# Tuning a minibinder against General stress protein 26

Target, General stress protein 26 from Bacillaceae: MMSTDLKSKITAMFSDHHIGTLATIRRDRPYSRFMLFFHEELTLFCATNEHTHKIEDIKTNPHVHILLGMEGGSWSSPYVEIEAEASFENNNDYKQKFWNEKLSEWIKSPDDPNYLLLKLTPTTIRYFEKAGAAAEVWEG

Starting binder: DEEEEEELDRWLANNDAFRIKALLVAVVEGDESLAKSAESRRMFRIFERNPEAKRSFLDRVLDI

Here is the predicted structure of the unmutated complex.
Amino acid sequence: MMSTDLKSKITAMFSDHHIGTLATIRRDRPYSRFMLFFHEELTLFCATNEHTHKIEDIKTNPHVHILLGMEGGSWSSPYVEIEAEASFENNNDYKQKFWNEKLSEWIKSPDDPNYLLLKLTPTTIRYFEKAGAAAEVWEG
Amino acid sequence: DEEEEEELDRWLANNDAFRIKALLVAVVEGDESLAKSAESRRMFRIFERNPEAKRSFLDRVLDI
């Protein structure tokens, strides 16, 4: 059972911070990159181009890790570490919801045939109020 | 523009992932103050007037 306060802190982090790191596994090695994240409840979503290496990584191994927060270069800023399972969201309503004009350089519209929506379902979320703080842990 | 692309290359070589993330956040949010250093805000202003440099930065650091 998660406290209402912790869930609120996590959802606030997801609402306030959209740039984070997604780590995937490729041939037993980690690879990471910055991604643009959106959310519904505690589920994260990334709009992406299907023709990227991360998609092949996820098809082979769906275990991913996300680092979000610590914005502005401040060690006193909160952040979250997220263990998640990645899957592909095919629902057109969700694809419409999470397409954003900021993405138009890579994905021209919600109907772009190359548009793939990643669904990232957290299994563990570790919230840190600042660098060095003890984790407050949510388990899925 | 080759000169601005060279400046982007130098900026990327001289800034760590934390500073790169800050500039990326600033660009995505459209808020120069989020860049956090004078050097990074200068890059932000270059991006405002040079869409190709902005695109090159985003393509190199944001994987969509």

Every structure and outcome here comes from a computed prediction of how the two chains fit together, not from measurement.

## The binder's second helix and tail

Trial 1 makes F18E and K36Q in the starting binder, the first baseline. Its Phe18 rests on target Met70 and Gly73, and its Lys36 on target Gly72. Is the result a stronger binder, a weaker one, or unchanged?

Essentially unchanged, by prediction, so the baseline stays. Both new side chains only graze the target's glycines, suggesting that the original contacts contribute little.

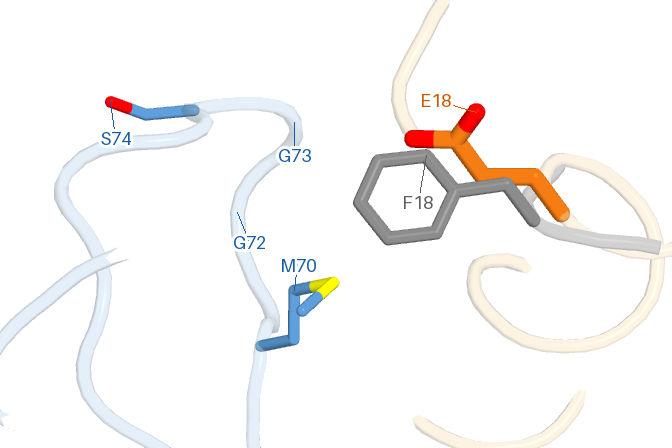
F18E near target Met70, Gly72 and Gly73, with the old side chain gray, the new one orange and target residues blue. Throughout, dashed lines are the polar contacts of just the one model drawn; a bond that most other predictions lack is treated as absent in the text.

Trial 2 combines K21R, L24V and R55E. Binder Lys21 and Leu24 lie against target Ile19 and Phe34. The lysine also bonds to the target's Gly69 backbone and Glu71, while binder Arg55 pairs with target Glu105. What is the expected binding relative to the baseline?

Likely much impaired. The variant cannot be placed reliably, so its contacts are unknown. Facing one glutamate with another and shortening a hydrophobic side chain are both plausible costs.

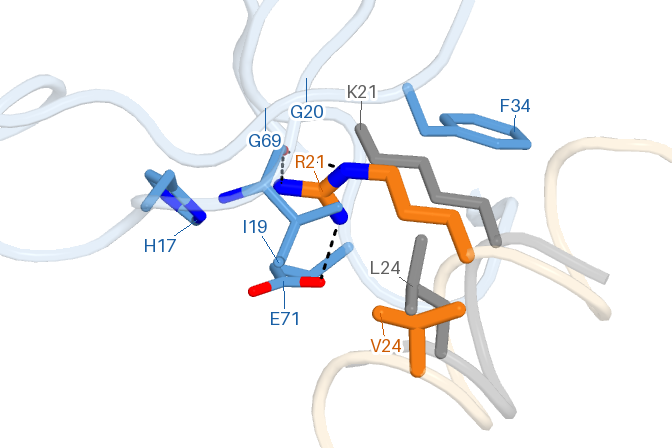
K21R and L24V beside target Ile19, Phe34, Gly69 and Glu71.

Trial 3 introduces E29W and I64V. Binder Glu29 skims target His18 and Lys102, and the terminal Ile64 sits against target Trp106 and Ile107. Does the variant retain, exceed or fall short of baseline binding?

It is predicted to retain it, and neither mutation is kept. Trp29 settles against His18 and Lys102. Val64 keeps both hydrophobic partners and gains a backbone hydrogen bond to target Lys54 as binder Asp63 loses one, perhaps an even trade.

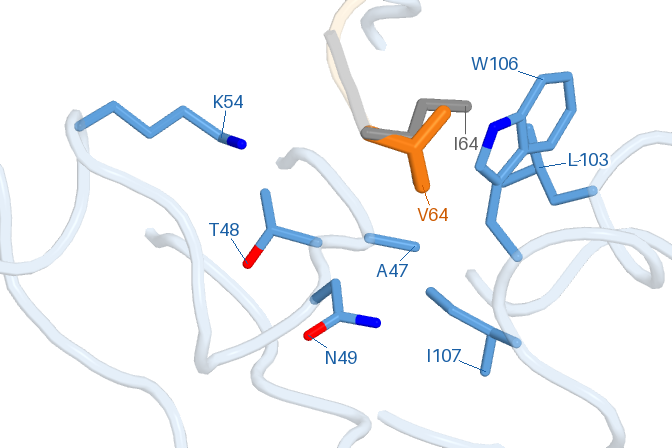
I64V among target Asn49, Lys54, Trp106 and Ile107.

Trial 4 pairs K21F, replacing the lysine that spans target Ile19, Phe34, Gly69 and Glu71, with V61I, at a fourth-helix valine that just reaches Phe34. Is this neutral for binding?

No, it is predicted to be detrimental, and no dependable arrangement emerges. Lysine offers a hydrocarbon stem and a charged tip. Phenylalanine can imitate only the stem, which may explain the loss, though V61I could contribute.

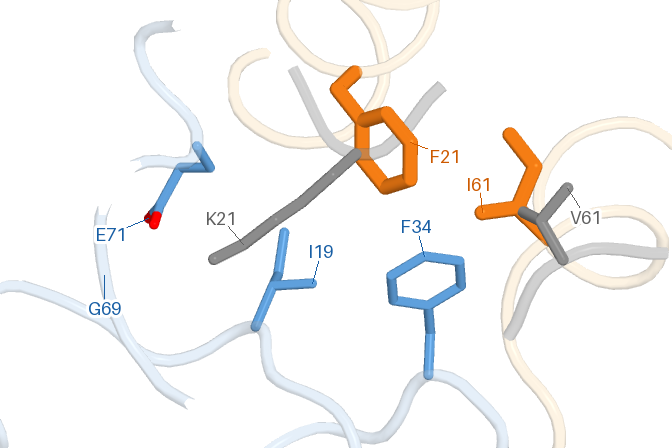
K21F and V61I with target Ile19, Phe34, Gly69 and Glu71.

Trial 5 makes I20L, L24Q and L62E. Binder Ile20 brushes target Phe34, Leu24 covers target Ile19 and Phe34, and Leu62 in the tail meets target Phe34 and Met35. Should binding be classed as stronger, weaker or unchanged?

Far weaker, according to the prediction, which finds no convincing placement. Two leucines become polar beside a hydrophobic patch, where they would probably shed water without gaining hydrogen bonds in return.

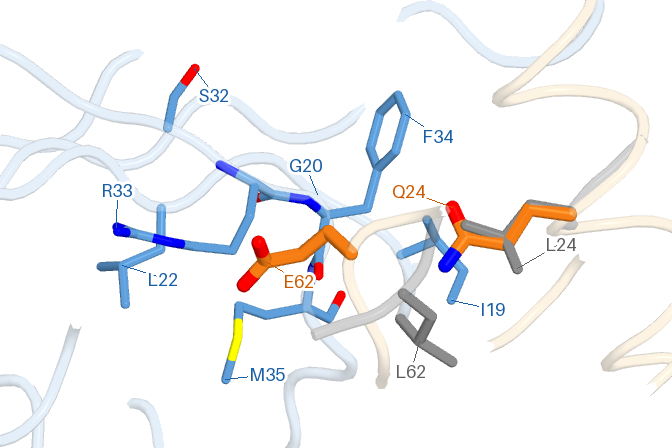
L62E and L24Q, laid onto the earlier design's pose, near target Ile19, Phe34 and Met35.

Trial 6 brings L24Y, R55H and D59W. Leu24 contacts the target's Ile19 and Phe34, while in the binder's fourth helix Arg55 pairs with target Glu105 and Asp59 hydrogen-bonds to target Trp106. How should binding compare with the baseline?

It is likely to be severely impaired. Without a trustworthy modelled complex, crowding by the new rings and loss of the polar contacts remain only possible explanations.

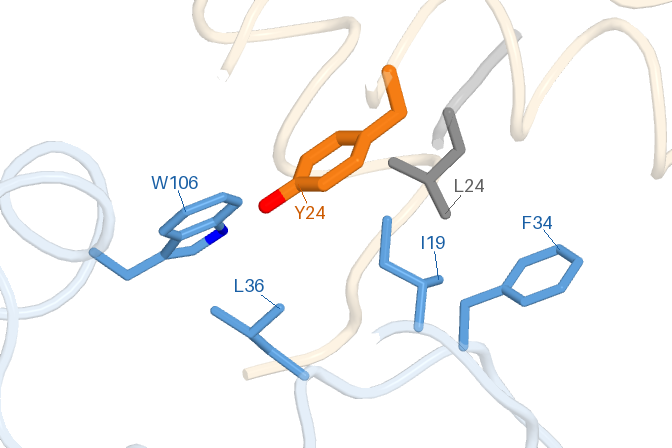
L24Y beside target Ile19, Phe34, Leu36 and Trp106.

Trial 7 tests F18Y and D63T. Binder Phe18 touches target Met70 and Gly73. Binder Asp63 forms salt bridges with target Arg33 and Lys54, and its backbone bonds to target Phe34 and Lys54. Does the variant match, exceed or fall short of the baseline?

Its predicted binding falls short, and its position is uncertain. Since position 18 tolerates glutamate in trial 1, suspicion falls on removing the negative charge between two positive target residues.

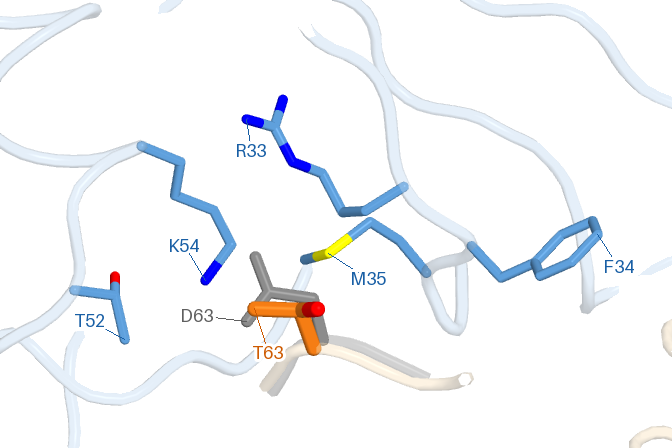
D63T with target Arg33, Phe34 and Lys54.

Trial 8 applies K21I, D63N and I64L. These replace the binder's lysine reaching target Gly69 and Glu71, its aspartate between target Arg33 and Lys54, and its isoleucine on target Trp106 and Ile107. Is the combination neutral?

No, the computed effect is highly detrimental, with no reliable complex to inspect. Isoleucine and asparagine are uncharged, so salt bridges at two separate sites are presumably lost together. The starting design is still the baseline.

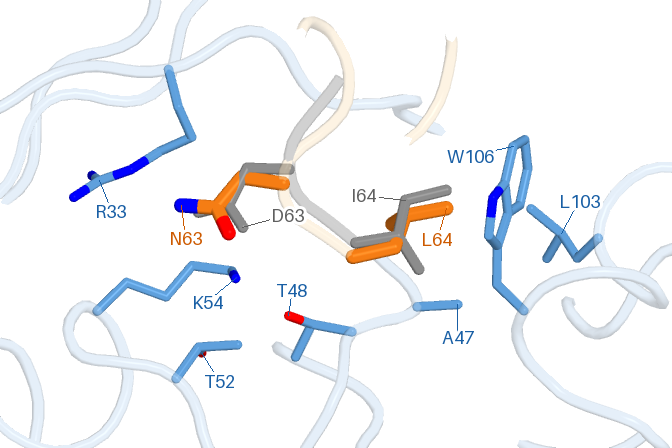
I64L and D63N near target Arg33, Lys54, Leu103 and Trp106.

## Around target Leu36, Lys102 and Trp106

Trial 9 makes V28Y and R55K. Binder Val28, in the second helix, hydrogen-bonds through its backbone to target Lys102, and Arg55 forms a salt bridge with target Glu105. Is this a stronger binder, a weaker one, or no different?

A stronger binder, by prediction, and the new baseline. Tyr28 keeps the backbone bond and spreads over target His18, Ile19, Leu36 and Lys102, while Lys55 hardly reaches Glu105. The ring probably helps by covering surface that valine leaves open, although the two mutations are not separated here.

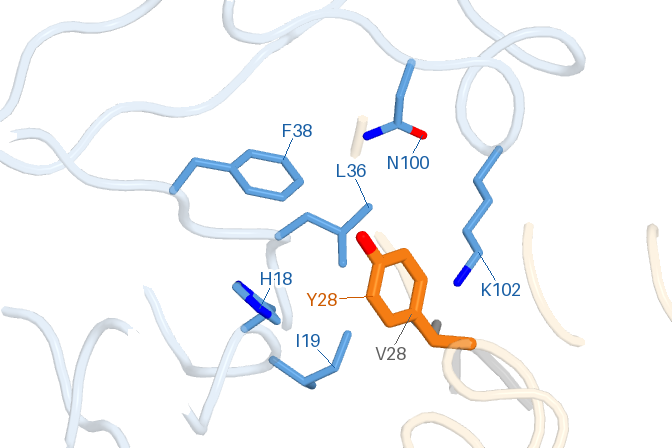
V28Y among target His18, Ile19, Leu36 and Lys102.

Trial 10 combines D1G, at a binder residue with no lasting target contact, and Y28V, at the tyrosine lying across target His18, Ile19, Leu36 and Lys102. What binding outcome is expected?

Likely impaired relative to the baseline. Val28 keeps only the backbone bond, and Gly1 makes no steady contact. Because Lys55 is still present, this points to the tyrosine as the source of the previous gain.

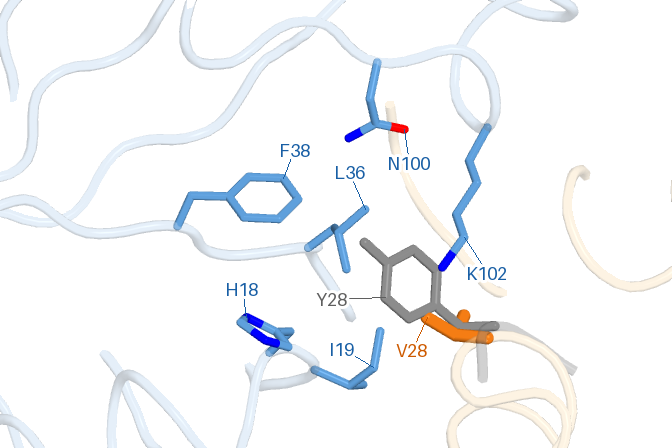
Y28V with target His18, Ile19, Leu36 and Lys102.

Trial 11 alters three binder loop positions with D16S, K36G and I64V. Asp16 has no steady partner, Lys36 leans on target Gly72, and Ile64 on target Trp106 and Ile107. Does the variant retain, exceed or fall short of baseline binding?

It is predicted to exceed it, and all three mutations carry forward. Val64 nestles against target Leu103, Trp106 and Ile107, and its backbone bonds to target Asn49 and Lys54. Neither Ser16 nor Gly36 holds a contact. The smaller valine may seat the tail better, but I64V brings no net gain in trial 3, so the accompanying mutations or the newer baseline may matter.

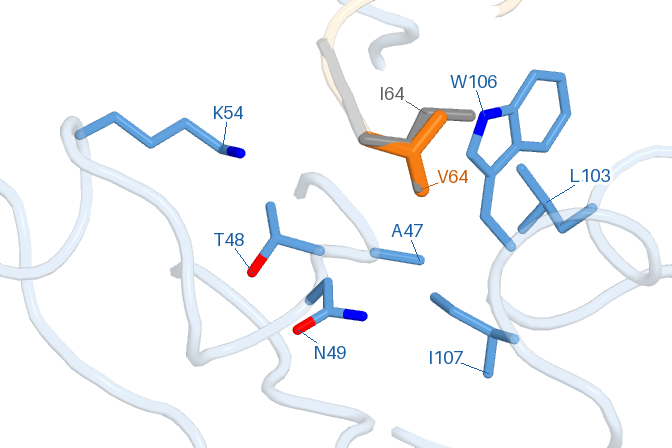
I64V beside target Asn49, Lys54, Leu103, Trp106 and Ile107.

## Target Ile19, Phe34 and their surroundings

Trial 12 introduces A17V, K21F and Y28V along the binder's second helix. Ala17 grazes target Phe34, Lys21 crosses target Ile19 and Phe34 to bond with Gly69, and Tyr28 covers the patch around target Leu36. Is this a neutral change?

No, it is predicted to be strongly detrimental. Val17 gains contact with Phe34, and Phe21 lies against target Ile19, Phe34 and Glu71 but lacks the hydrogen bond. Val28 touches only Ile19. The added packing apparently cannot repay the losses at positions 21 and 28.

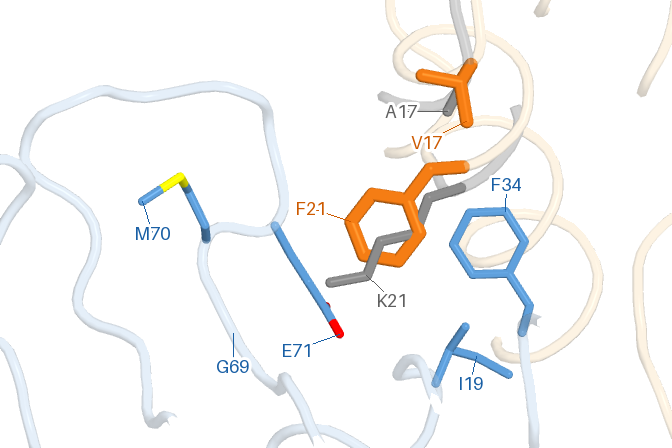
K21F and A17V near target Ile19, Phe34, Gly69 and Glu71.

Trial 13 makes K21D, Y28E and D59Y. Binder Lys21 and Tyr28 both touch target Ile19 and bond to target Gly69 and Lys102 respectively, while Asp59 bonds to target Trp106. What is expected of binding?

It is likely far below the baseline, and no placement is credible. Carboxylates probably suit the hydrophobic surface poorly, and Asp21 might also repel target Glu71. The share due to Tyr59 cannot be separated.

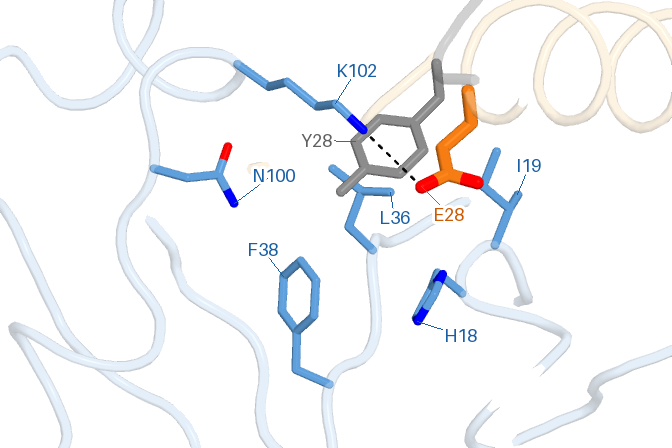
Y28E among target His18, Ile19, Leu36 and Lys102.

Trial 14 tests E4D, Y28W and L34K. Binder Glu4 and Leu34 have no stable target contacts, whereas Tyr28 meets target His18, Ile19, Leu36 and Lys102. Does the variant equal, surpass or trail the baseline?

It surpasses it in predicted binding and becomes the baseline. Trp28 keeps the backbone bond and rests on Ile19, Leu36 and Lys102, though no longer on His18. Asp4 and Lys34 find no steady partners. The broader indole ring may cover the hydrophobic patch more fully, but the contacts alone do not explain the gain.

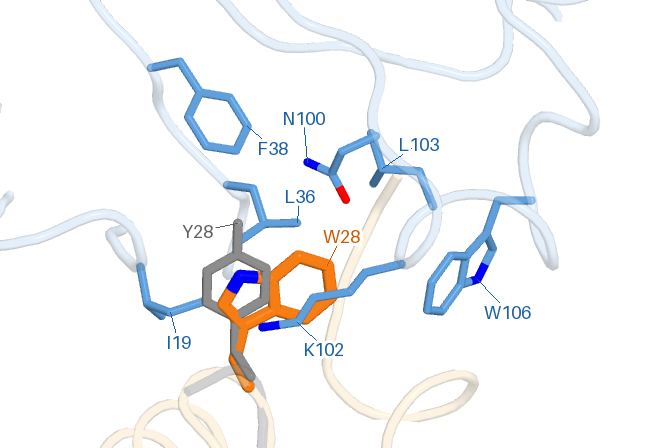
Y28W beside target Ile19, Leu36, Lys102 and Trp106.

Trial 15 combines K21R, W28V and L62I. Binder Lys21 runs over target Ile19 and Phe34 to Gly69, Trp28 covers target Ile19, Leu36 and Lys102, and Leu62 now touches target Met35, Leu36 and Trp106. Is the set neutral for binding?

No, the modelled loss is large. Arg21 keeps the lysine's contacts and adds a bond to the target's Met70 backbone. However, Val28 scarcely reaches its neighbours, Ile62 loses Leu36, and binder Lys55 parts from target Glu105. Uncovering Leu36 from two sides is a plausible cause, though arginine is not cleared.

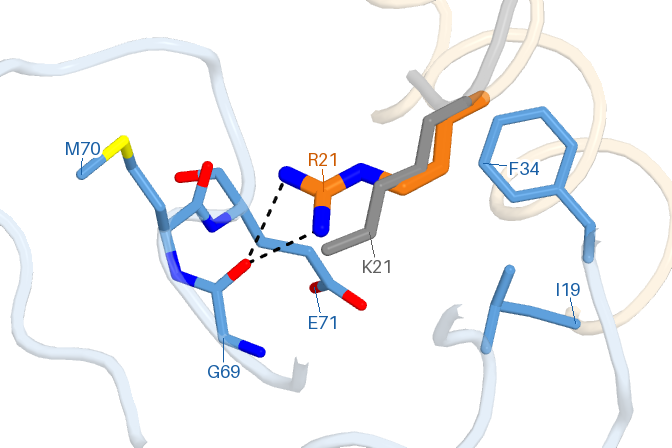
K21R with target Ile19, Phe34, Gly69, Met70 and Glu71.

Trial 16 pairs N14T, at a first-helix residue without steady contact, with W28V, at the ring covering target Ile19, Leu36 and Lys102. Is binding stronger, weaker or unchanged?

Weaker, the prediction says. Val28 retains Ile19 and the backbone bond but gives up the other packing, and binder Lys55 loses its salt bridge. Valine again seems too small. The milder drop than in trial 15 suggests that K21R or L62I adds a cost there.

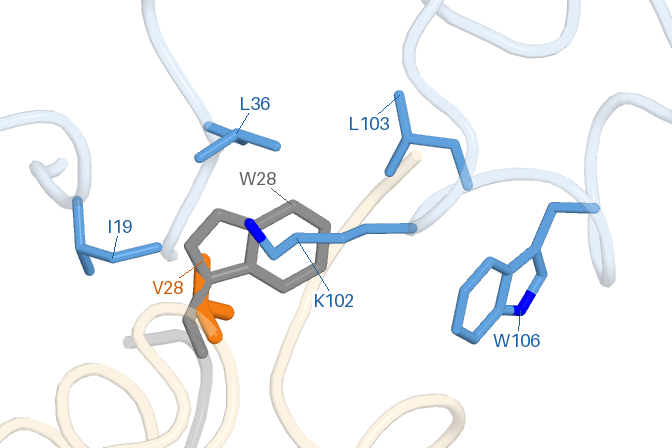
W28V near target Ile19, Leu36 and Lys102.

Trial 17 applies E5I, E7A and F18A. The two glutamates, in the binder's first helix, have no regular target partners, and binder Phe18 now only brushes target Met70. How is binding expected to compare?

Likely comparable to the baseline, which stays. Ala18 holds no contact, supporting the idea that this ring is dispensable. The salt bridge from binder Lys55 to target Glu105 also disappears without evident cost.

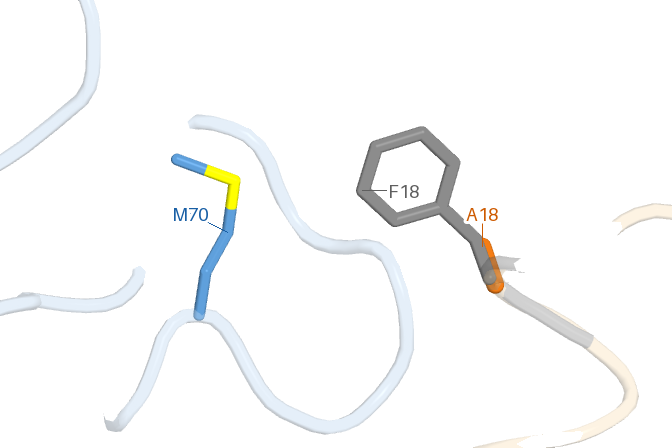
F18A beside target Met70.

Trial 18 makes I20V, K55F and L62K. Binder Ile20 lightly touches target Phe34, Lys55 pairs with target Glu105, and Leu62 sits among target Met35, Leu36 and Trp106. Does the variant retain, exceed or fall short of baseline binding?

It is predicted to fall far short. Val20 rests against Phe34, but Phe55 only skims Glu105 and Lys62 keeps just Trp106. Since trial 17 tolerates losing the salt bridge, placing a charge in the hydrophobic site of Leu62 is the likelier cause.

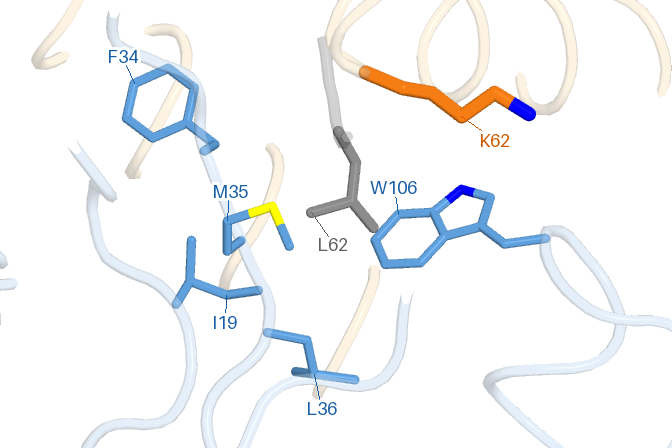
L62K among target Phe34, Met35, Leu36 and Trp106.

## The whole interface

The best design comes from trial 14 and is predicted to bind far better than the start, with a confidently modelled interface. It carries E4D, D16S, V28W, L34K, K36G, R55K and I64V.

Final binder: DEEDEEELDRWLANNSAFRIKALLVAVWEGDESKAGSAESRRMFRIFERNPEAKKSFLDRVLDV

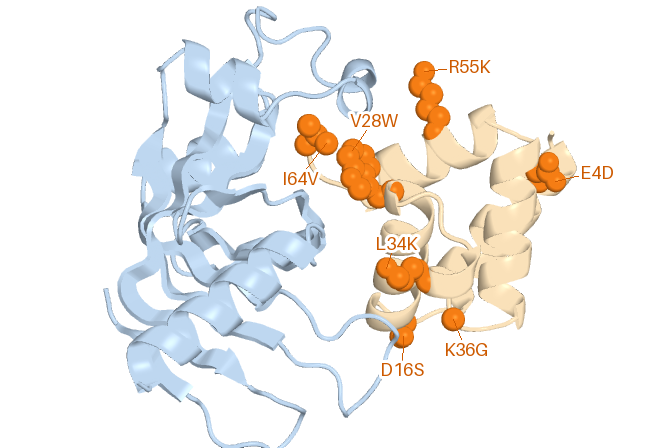
The final complex, with the target pale blue, the binder pale orange and side chains that differ from the start as orange spheres.

The predictions favor a binder that covers the target's hydrophobic surface at Ile19, Phe34, Met35, Leu36 and Trp106 and secures the edges with polar bonds. The clearest preference is for a large aromatic residue at binder position 28, either tyrosine or, in the best design, tryptophan.

Other preferences are less certain because they rest on several interface mutations made together. They include leucines at binder positions 24 and 62, lysine at 21 to reach the target's Gly69 backbone, and aspartate at 63 between target Arg33 and Lys54. A hydrophobic valine suits position 64, and Asp59 supplies a hydrogen bond to target Trp106. Binder positions 18 and 36 appear tolerant, and 55 accepts lysine or arginine.

The predictions argue against shrinking position 28 to valine, placing charged or strongly polar side chains at 24, 28 or 62, and replacing the binder's Lys21 or Asp63.